Interviewer: The target is a YtxH domain-containing protein, with this sequence: MNNKGKGLLALLGLAGGAFAFWKYKNMTPEEKQNLKDKANETGRKIKEKAGEVEDTISEKYDQLKNAAKREANDLAN

The starting minibinder is: SSEEDIREFAKFTLFSGKLLERLTEYMEERGIDATIENISEFLENITYEEFEKIASKVAKEIGDDSLEEYVPIYFYIFREMFSMLAALQ

This is the structural model for those sequences.
Amino acid sequence: MNNKGKGLLALLGLAGGAFAFWKYKNMTPEEKQNLKDKANETGRKIKEKAGEVEDTISEKYDQLKNAAKREANDLAN
Amino acid sequence: SSEEDIREFAKFTLFSGKLLERLTEYMEERGIDATIENISEFLENITYEEFEKIASKVAKEIGDDSLEEYVPIYFYIFREMFSMLAALQ
């Protein structure tokens, strides 16, 4: 990752941490207690959602597709 | 007190930064360039279980197991944040 990417990631890390701090301070004890189960439920729903082609996928998908092609080619050979 | 709040804030931001760093390293080891769009898509497709495994390693690296309590918060915050950033591009 180049220097511009590292700087951006550092800023996003700071923003993410600040939002997480604020959210945690504003959660009820019950919400905190149930948070892990809610995250697990959300993660399962992500796996179950039907794939739909989004308009933004075509060009940006190429980077992921090239990485997946490389691994698929290794498995086929 | 303000000192304890500052210390807690520092923990949240340190954990956040290291977690993002480790997440992007995990992606790059698999040939996925760590762009905003790719991070967003990765976060939308990763299970909480795999996310938690990455985050637990970071908590151990920092040496503060209490950080594991916050992992579900980061799962939602990172997904929301990167989804919003990707939509702006």

All structures and binding effects here are model predictions, so experiments might show otherwise.

The first round mutates the binder with F12L, I36F and I73L. On the target, its Phe12 touches Ala20, Phe21 and Tyr24, its Ile36 touches Leu8, and its Ile73 touches Ala20, Tyr24 and Leu35. Is this variant predicted to bind worse than the start?

Designer: No, about equally, so the start stays. Binder Leu12 keeps only target Phe21, while binder Phe36 adds target Leu12 and binder Leu73 adds target Lys23. Gains and losses may cancel.

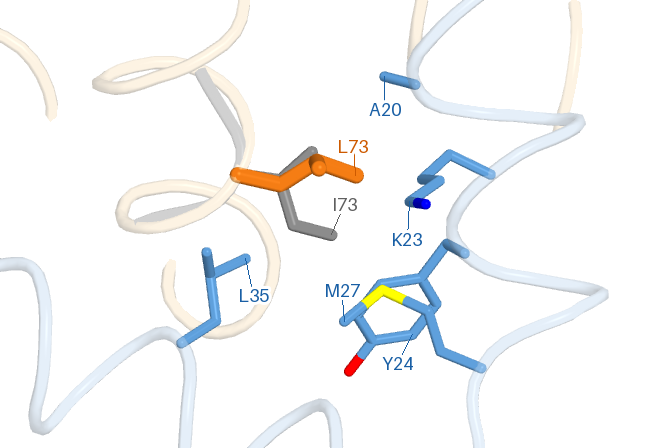
Binder mutation I73L, old side chain gray and new orange, with target Ala20, Lys23, Tyr24 and Leu35 in blue. Here and below, any dashes link polar atoms that lie close in one sampled model; only those that persist from model to model count as bonds in the text.

Interviewer: Next come Y70F, Y76L and R79K. Binder Tyr70 touches target Tyr24, binder Tyr76 lies along target Leu35, Lys38, Ala39 and Thr42 with hydrogen bonds, and binder Arg79 grazes target Thr42 and Ile46. Do these sacrifice predicted strength?

Designer: No, it is roughly preserved, though nothing is adopted. Binder Phe70 retains its contact, Lys79 rests on target Thr42, and binder Leu76 touches just target Lys38 and Ala39. The lost hydrogen bonds seem dispensable.

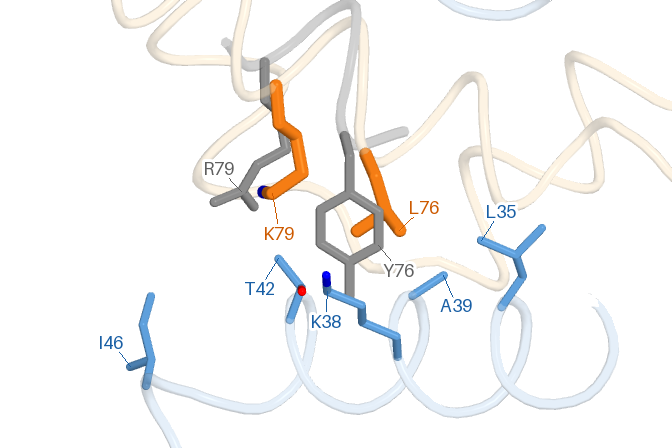
Y76L and R79K beside target Leu35, Lys38, Ala39, Thr42 and Ile46.

Interviewer: Now A34P, K53R and I73L. Binder Ala34, in a loop, brushes target Met1, binder Lys53 has no lasting contact, and binder Ile73 meets target Ala20, Tyr24 and Leu35. Tell me plainly whether these help or harm.

Designer: They help predicted binding, making this the best design so far. The binder shifts, its Pro34 settles against target Met1, and its Leu73 adds target Lys23, while its Arg53 stays unengaged. Proline may stiffen the loop, but no mutation can be credited alone.

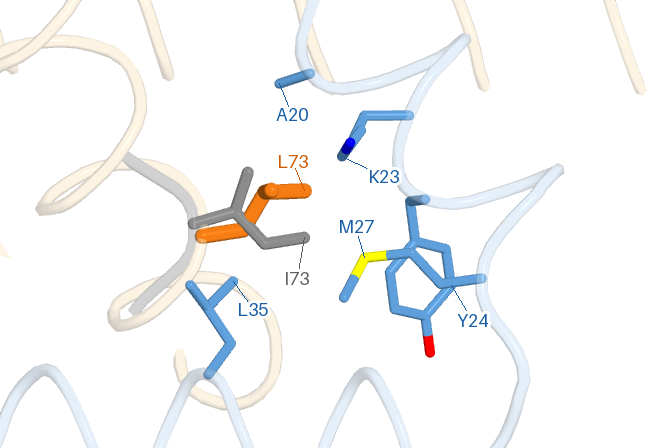
I73L among target Ala20, Lys23, Tyr24, Met27 and Leu35.

Interviewer: On that design, F12E and Y70E replace rings that both touch target Tyr24, the first also Ala20 and Phe21. True or false: predicted binding changes very little.

Designer: False; it deteriorates, and both are dropped. In a shifted pose, binder Glu12 holds only target Phe21, while binder Glu70 still meets target Tyr24. Charged groups probably suit this aromatic patch poorly.

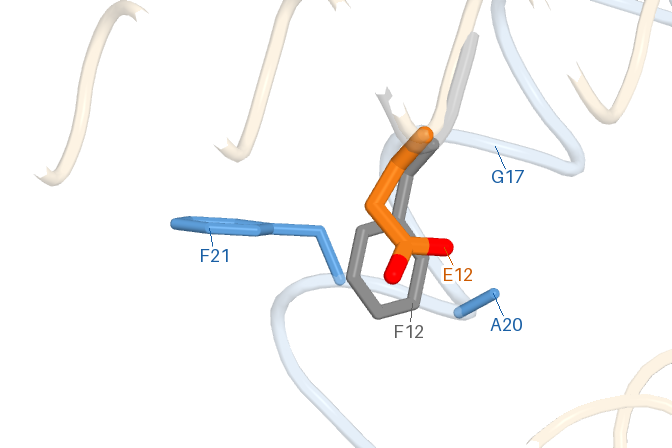
F12E near target Gly17, Ala20 and Phe21, with the old binder laid onto the new pose.

Interviewer: Take E8A and F9L. Binder Glu8 and Phe9 both lean on target Phe21, the latter also on target Ala18. What's the predicted effect?

Designer: Negative, strongly, so neither stays. The binder can't be placed reliably, leaving its new contacts unknown. Losing ring-against-ring packing is one possible cause.

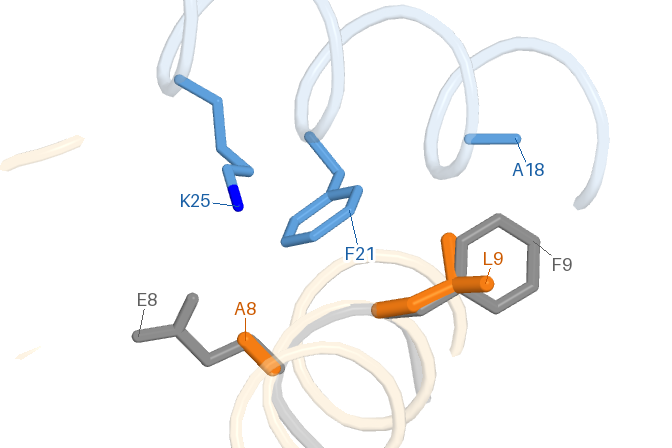
F9L and E8A with target Ala18, Phe21 and Lys25.

Interviewer: Consider L20A, E44Q and M81Q. Binder Leu20 touches target Leu9 and Leu12, binder Glu44 skims target Ile46, and binder Met81 covers target Leu12 and Gly16. Is this worse than the best design so far?

Designer: Yes, it is predicted to be far worse and is discarded. No dependable arrangement emerges. Alanine is short and glutamine polar, so the target's leucines may lose their greasy partners.

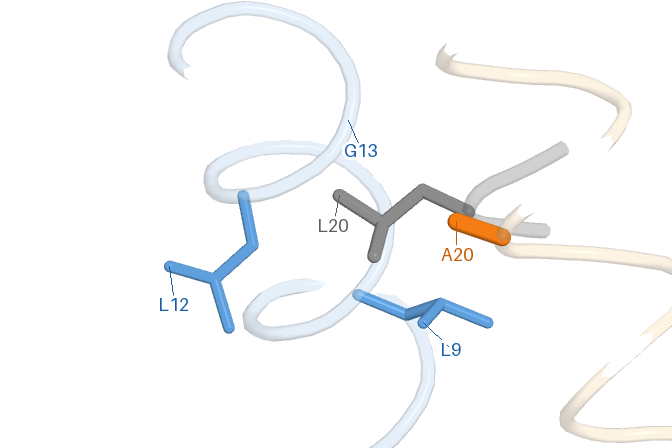
L20A beside target Leu9, Leu12 and Gly13.

Interviewer: Then F9N, L20I and E69N. Binder Phe9 meets target Ala18 and Phe21, binder Leu20 meets target Leu9 and Leu12, and binder Glu69 hydrogen-bonds to target Tyr24. Is strength sacrificed?

Designer: Yes, predicted strength falls sharply, and none is kept. The pose is too uncertain to read. Asparagine can't replace a ring's surface, and isoleucine branches closer to the backbone than leucine; either could contribute.

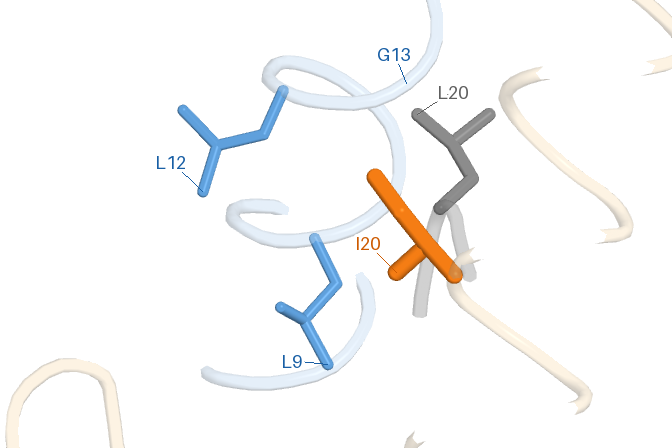
L20I next to target Leu9, Leu12 and Gly13.

Interviewer: What about Y48S, I77E and F82Y? Binder Tyr48 contacts target Ala39 and Asn40, binder Ile77 contacts target Phe19 and Ala20, and binder Phe82 contacts target Leu12. Plainly, help or harm?

Designer: They greatly harm modelled binding and are set aside. The pose moves, binder Ser48 disengages, and binder Tyr82 retains target Leu12. Binder Glu77 still touches target Phe19 and forms a salt bridge with target Lys23, but leaves Ala20. That charge pair apparently can't repay the lost packing.

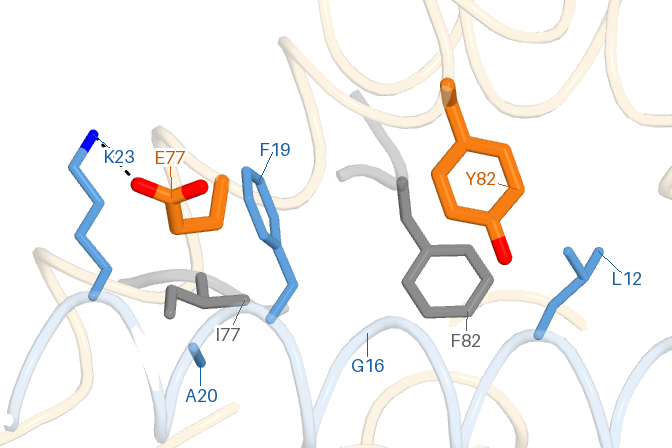
I77E and F82Y with target Leu12, Phe19, Ala20 and Lys23.

Interviewer: Next are L73M and I77H. Binder Leu73 nestles among target Ala20, Lys23, Tyr24 and Leu35, with binder Ile77 on target Phe19 and Ala20. True or false: binding hardly changes.

Designer: False; computed binding deteriorates badly, with no trustworthy placement, so both go. Flexible methionine and histidine's polar ring may fit poorly around target Ala20.

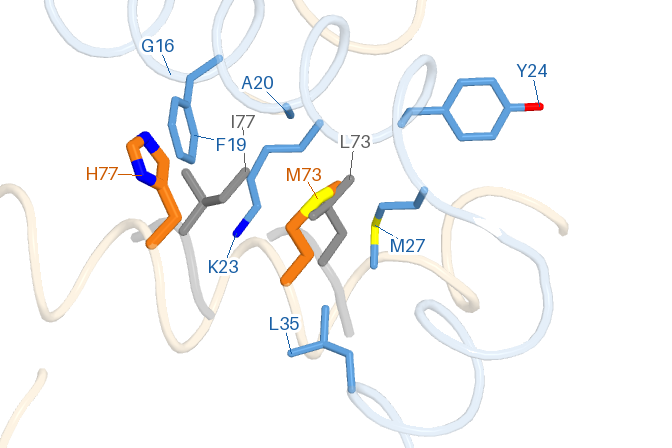
L73M and I77H amid target Phe19, Ala20, Lys23, Tyr24 and Leu35.

Interviewer: E8I, F12A and T13Q all lie in the binder's first helix. Its Glu8 touches target Phe21, its Phe12 target Ala20, Phe21 and Tyr24, and its Thr13 target Leu14 and Gly17. The predicted effect?

Designer: Negative, heavily; none carries forward. Binder Ile8 and Gln13 keep those contacts, and Gln13 adds hydrogen bonds to the backbone of target Leu14 and Ala18. But binder Ala12 only grazes target Gly17 and Phe21, and the missing ring likely outweighs the new bonds.

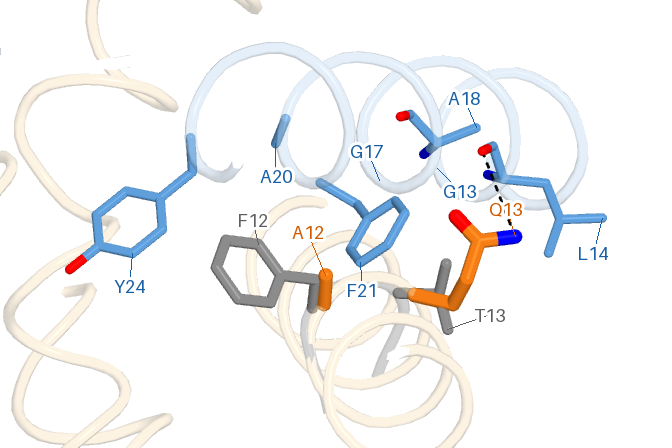
T13Q and F12A facing target Leu14, Gly17, Ala18, Phe21 and Tyr24.

Interviewer: With F9D and R79N, binder Phe9 starts against target Ala18 and Phe21, and binder Arg79 just brushes target Thr42. Is this variant worse?

Designer: Yes, far worse in the prediction, so it is dropped. Its contacts are unresolved. I suspect the aspartate, which puts a charge where a ring covers nonpolar surface.

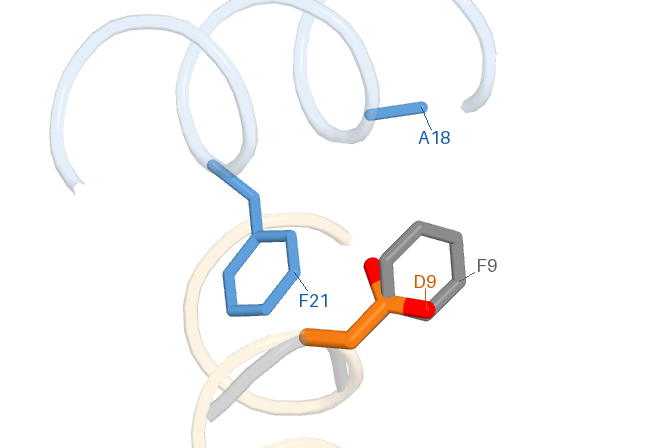
F9D by target Ala18 and Phe21, with the variant laid onto the earlier design's pose.

Interviewer: Now S16L and I77W. Binder Ser16 hydrogen-bonds to the backbone of target Gly13 and Gly17, and binder Ile77 rests on target Phe19 and Ala20. Do these cost binding strength?

Designer: Yes, the expected loss is large, and neither is retained. No clear pose forms. Glycines let helices approach closely, so bulkier side chains may wedge them apart, and leucine also lacks serine's hydroxyl.

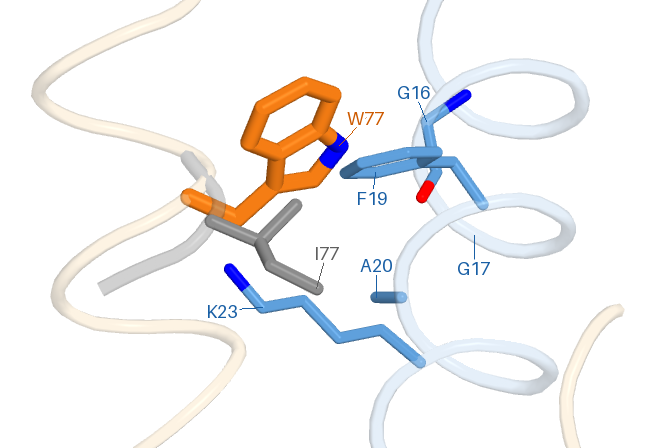
I77W with target Gly16, Gly17, Phe19, Ala20 and Lys23.

Interviewer: F12M and L73F alter residues that share target Ala20 and Tyr24, the first also reaching Phe21 and the second Lys23 and Leu35. Do they help or harm?

Designer: They harm predicted binding severely and are left behind. The geometry is uncertain, but swapping one hydrophobic residue for another isn't necessarily safe: shape probably matters here too.

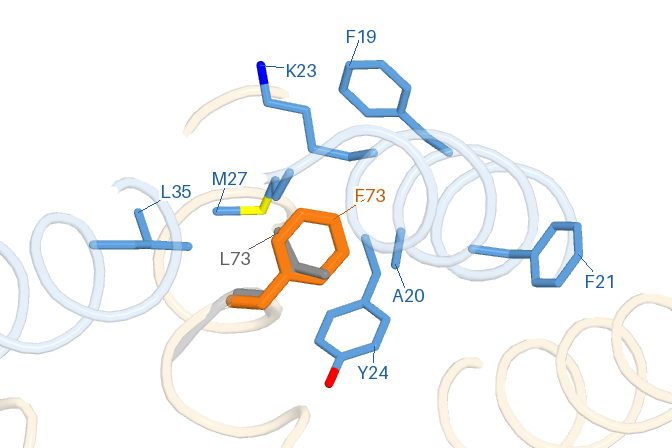
L73F near target Ala20, Lys23, Tyr24 and Leu35, with the variant overlaid on the earlier design's pose.

Interviewer: Take E8V, F12I and E44M. Binder Glu8 and Phe12 share target Phe21, the latter also touching target Ala20 and Tyr24, while binder Glu44 skims target Ile46. True or false: little changes.

Designer: False; modelled binding deteriorates steeply, so none stays. Without a reliable pose I can only infer that valine and isoleucine, both branched near the backbone, suit this helix less well or reach too little of the target.

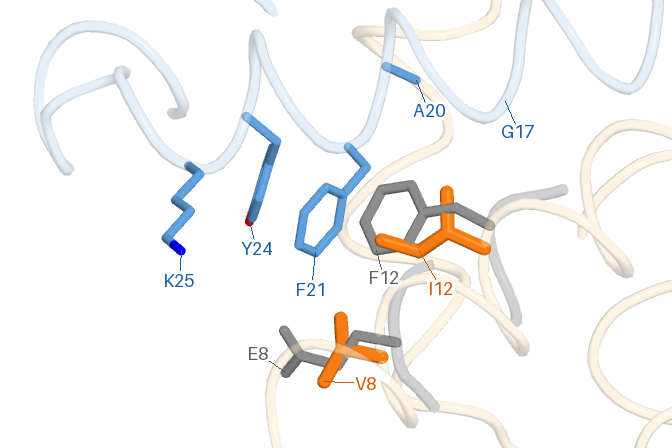
F12I and E8V beside target Ala20, Phe21, Tyr24 and Lys25.

Interviewer: And D5L with F12Y? Binder Asp5 forms a salt bridge with target Lys25, and binder Phe12 lies against target Ala20, Phe21 and Tyr24. A verdict on the predicted effect?

Designer: Negative, by a wide margin, and both are discarded. The complex is poorly defined. Removing the charge pair, burying a hydroxyl, or both could be responsible.

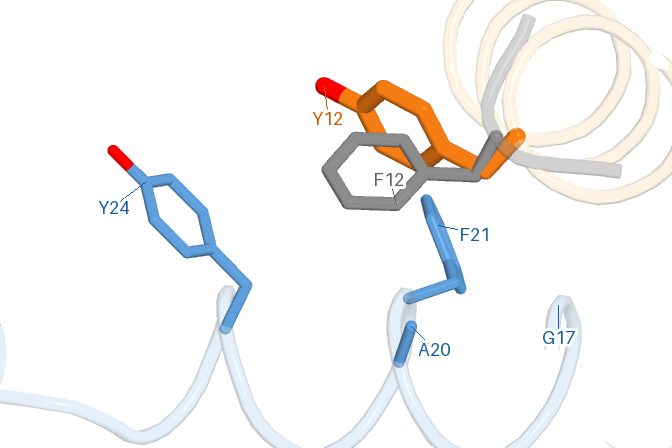
F12Y with target Gly17, Ala20, Phe21 and Tyr24.

Interviewer: Next, F9M, S16K and Y74E. Binder Phe9 touches target Ala18 and Phe21, binder Ser16 bonds to target Gly13 and Gly17, and binder Tyr74 touches target Ala20. Is this worse than the best design so far?

Designer: Yes, it is computed to be far worse and isn't adopted. No credible placement results. Two new charges would probably find little room and no partners along this glycine and alanine face.

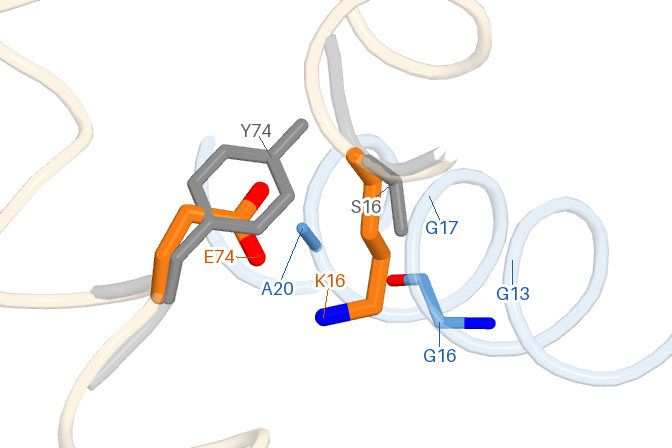
S16K and Y74E by target Gly13, Gly16, Gly17 and Ala20, with the variant laid onto the earlier design's pose.

Interviewer: Consider E52F and I77T. Binder Glu52, in the third helix, has no lasting target contact, and binder Ile77 touches target Phe19 and Ala20. Do these sacrifice strength?

Designer: No, predicted strength improves greatly, and this becomes the best design so far. Binder Phe52 covers target Ala39, Thr42, Gly43 and Ile46, while binder Thr77 keeps its partners and adds target Lys23. The pose shifts, with binder Tyr48 moving to target Lys38 and hydrogen-bonding to Thr42. The ring plausibly claims underused surface, though the two mutations aren't separated.

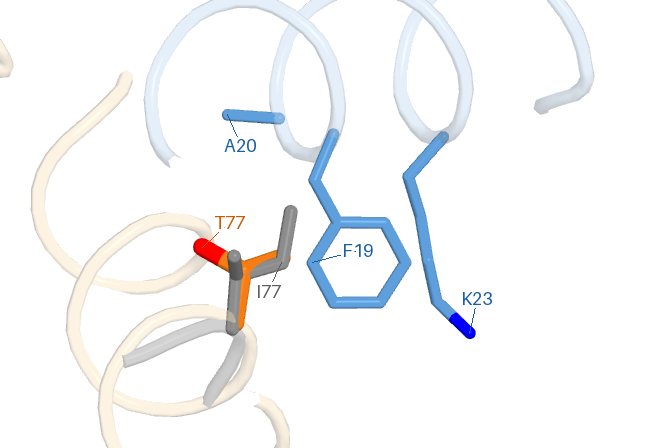
I77T near target Phe19, Ala20 and Lys23, with the old binder laid onto the new pose.

Interviewer: On that design come L20N, E49T and L73Q. Binder Leu20 touches target Leu9 and Leu12, binder Glu49 touches target Ile46 and pairs with target Lys49, and binder Leu73 meets target Ala20, Lys23, Tyr24 and Leu35. Plainly, help or harm?

Designer: Harm, with a large predicted loss, so none is kept. Binder Asn20 and Gln73 hydrogen-bond to the backbone of target Leu9 and Ala20 respectively, but give up most of the leucines' packing. Binder Thr49 keeps target Ile46 without the salt bridge. The new bonds seem a poor trade.

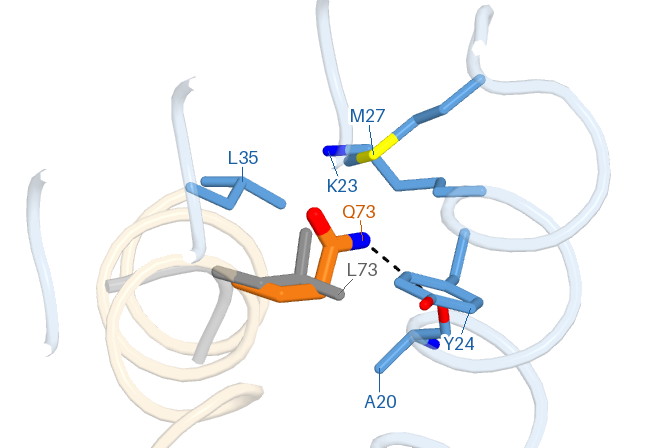
L73Q among target Ala20, Lys23, Tyr24, Met27 and Leu35.

Interviewer: Which design is best overall?

Designer: The one carrying A34P, E52F, K53R, I73L and I77T. It is predicted to bind far better than the start, with a confidently modelled interface.

Its sequence is: SSEEDIREFAKFTLFSGKLLERLTEYMEERGIDPTIENISEFLENITYEEFFRIASKVAKEIGDDSLEEYVPLYFYTFREMFSMLAALQ

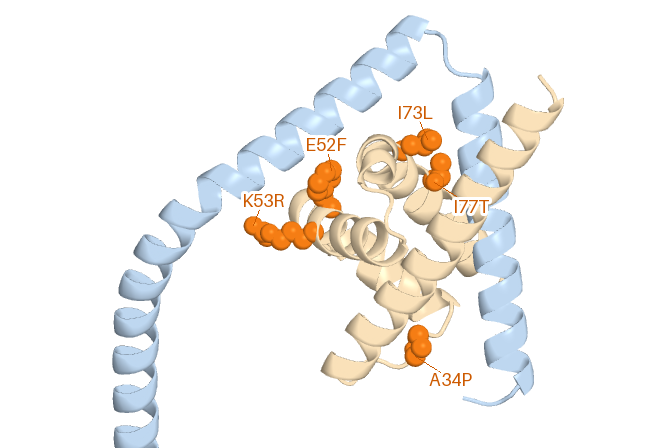
The whole final complex, target pale blue and binder pale orange, with side chains that differ from the start as orange spheres.

Interviewer: So what does this target want from a binder?

Designer: The predictions favor closely fitted nonpolar packing, though mutations come in groups, so each position's preference is an inference. They favor binder Phe9 and Phe12 around target Phe21, binder Leu20 against target Leu9 and Leu12, and binder leucine or isoleucine at 73 between target Ala20, Tyr24 and Leu35. A ring at binder position 52 extends coverage from target Ala39 to Ile46, alongside binder Tyr48.

They also favor compact side chains where the helices come close: binder Ser16 at target Gly13 and Gly17, and threonine or isoleucine at binder position 77. Charges suit the edges, where binder Asp5 and Glu49 pair with target Lys25 and Lys49.

They argue against replacing the first helix's phenylalanines, adding bulk or charge at binder positions 16 and 77, and trading leucine packing for hydrogen bonds.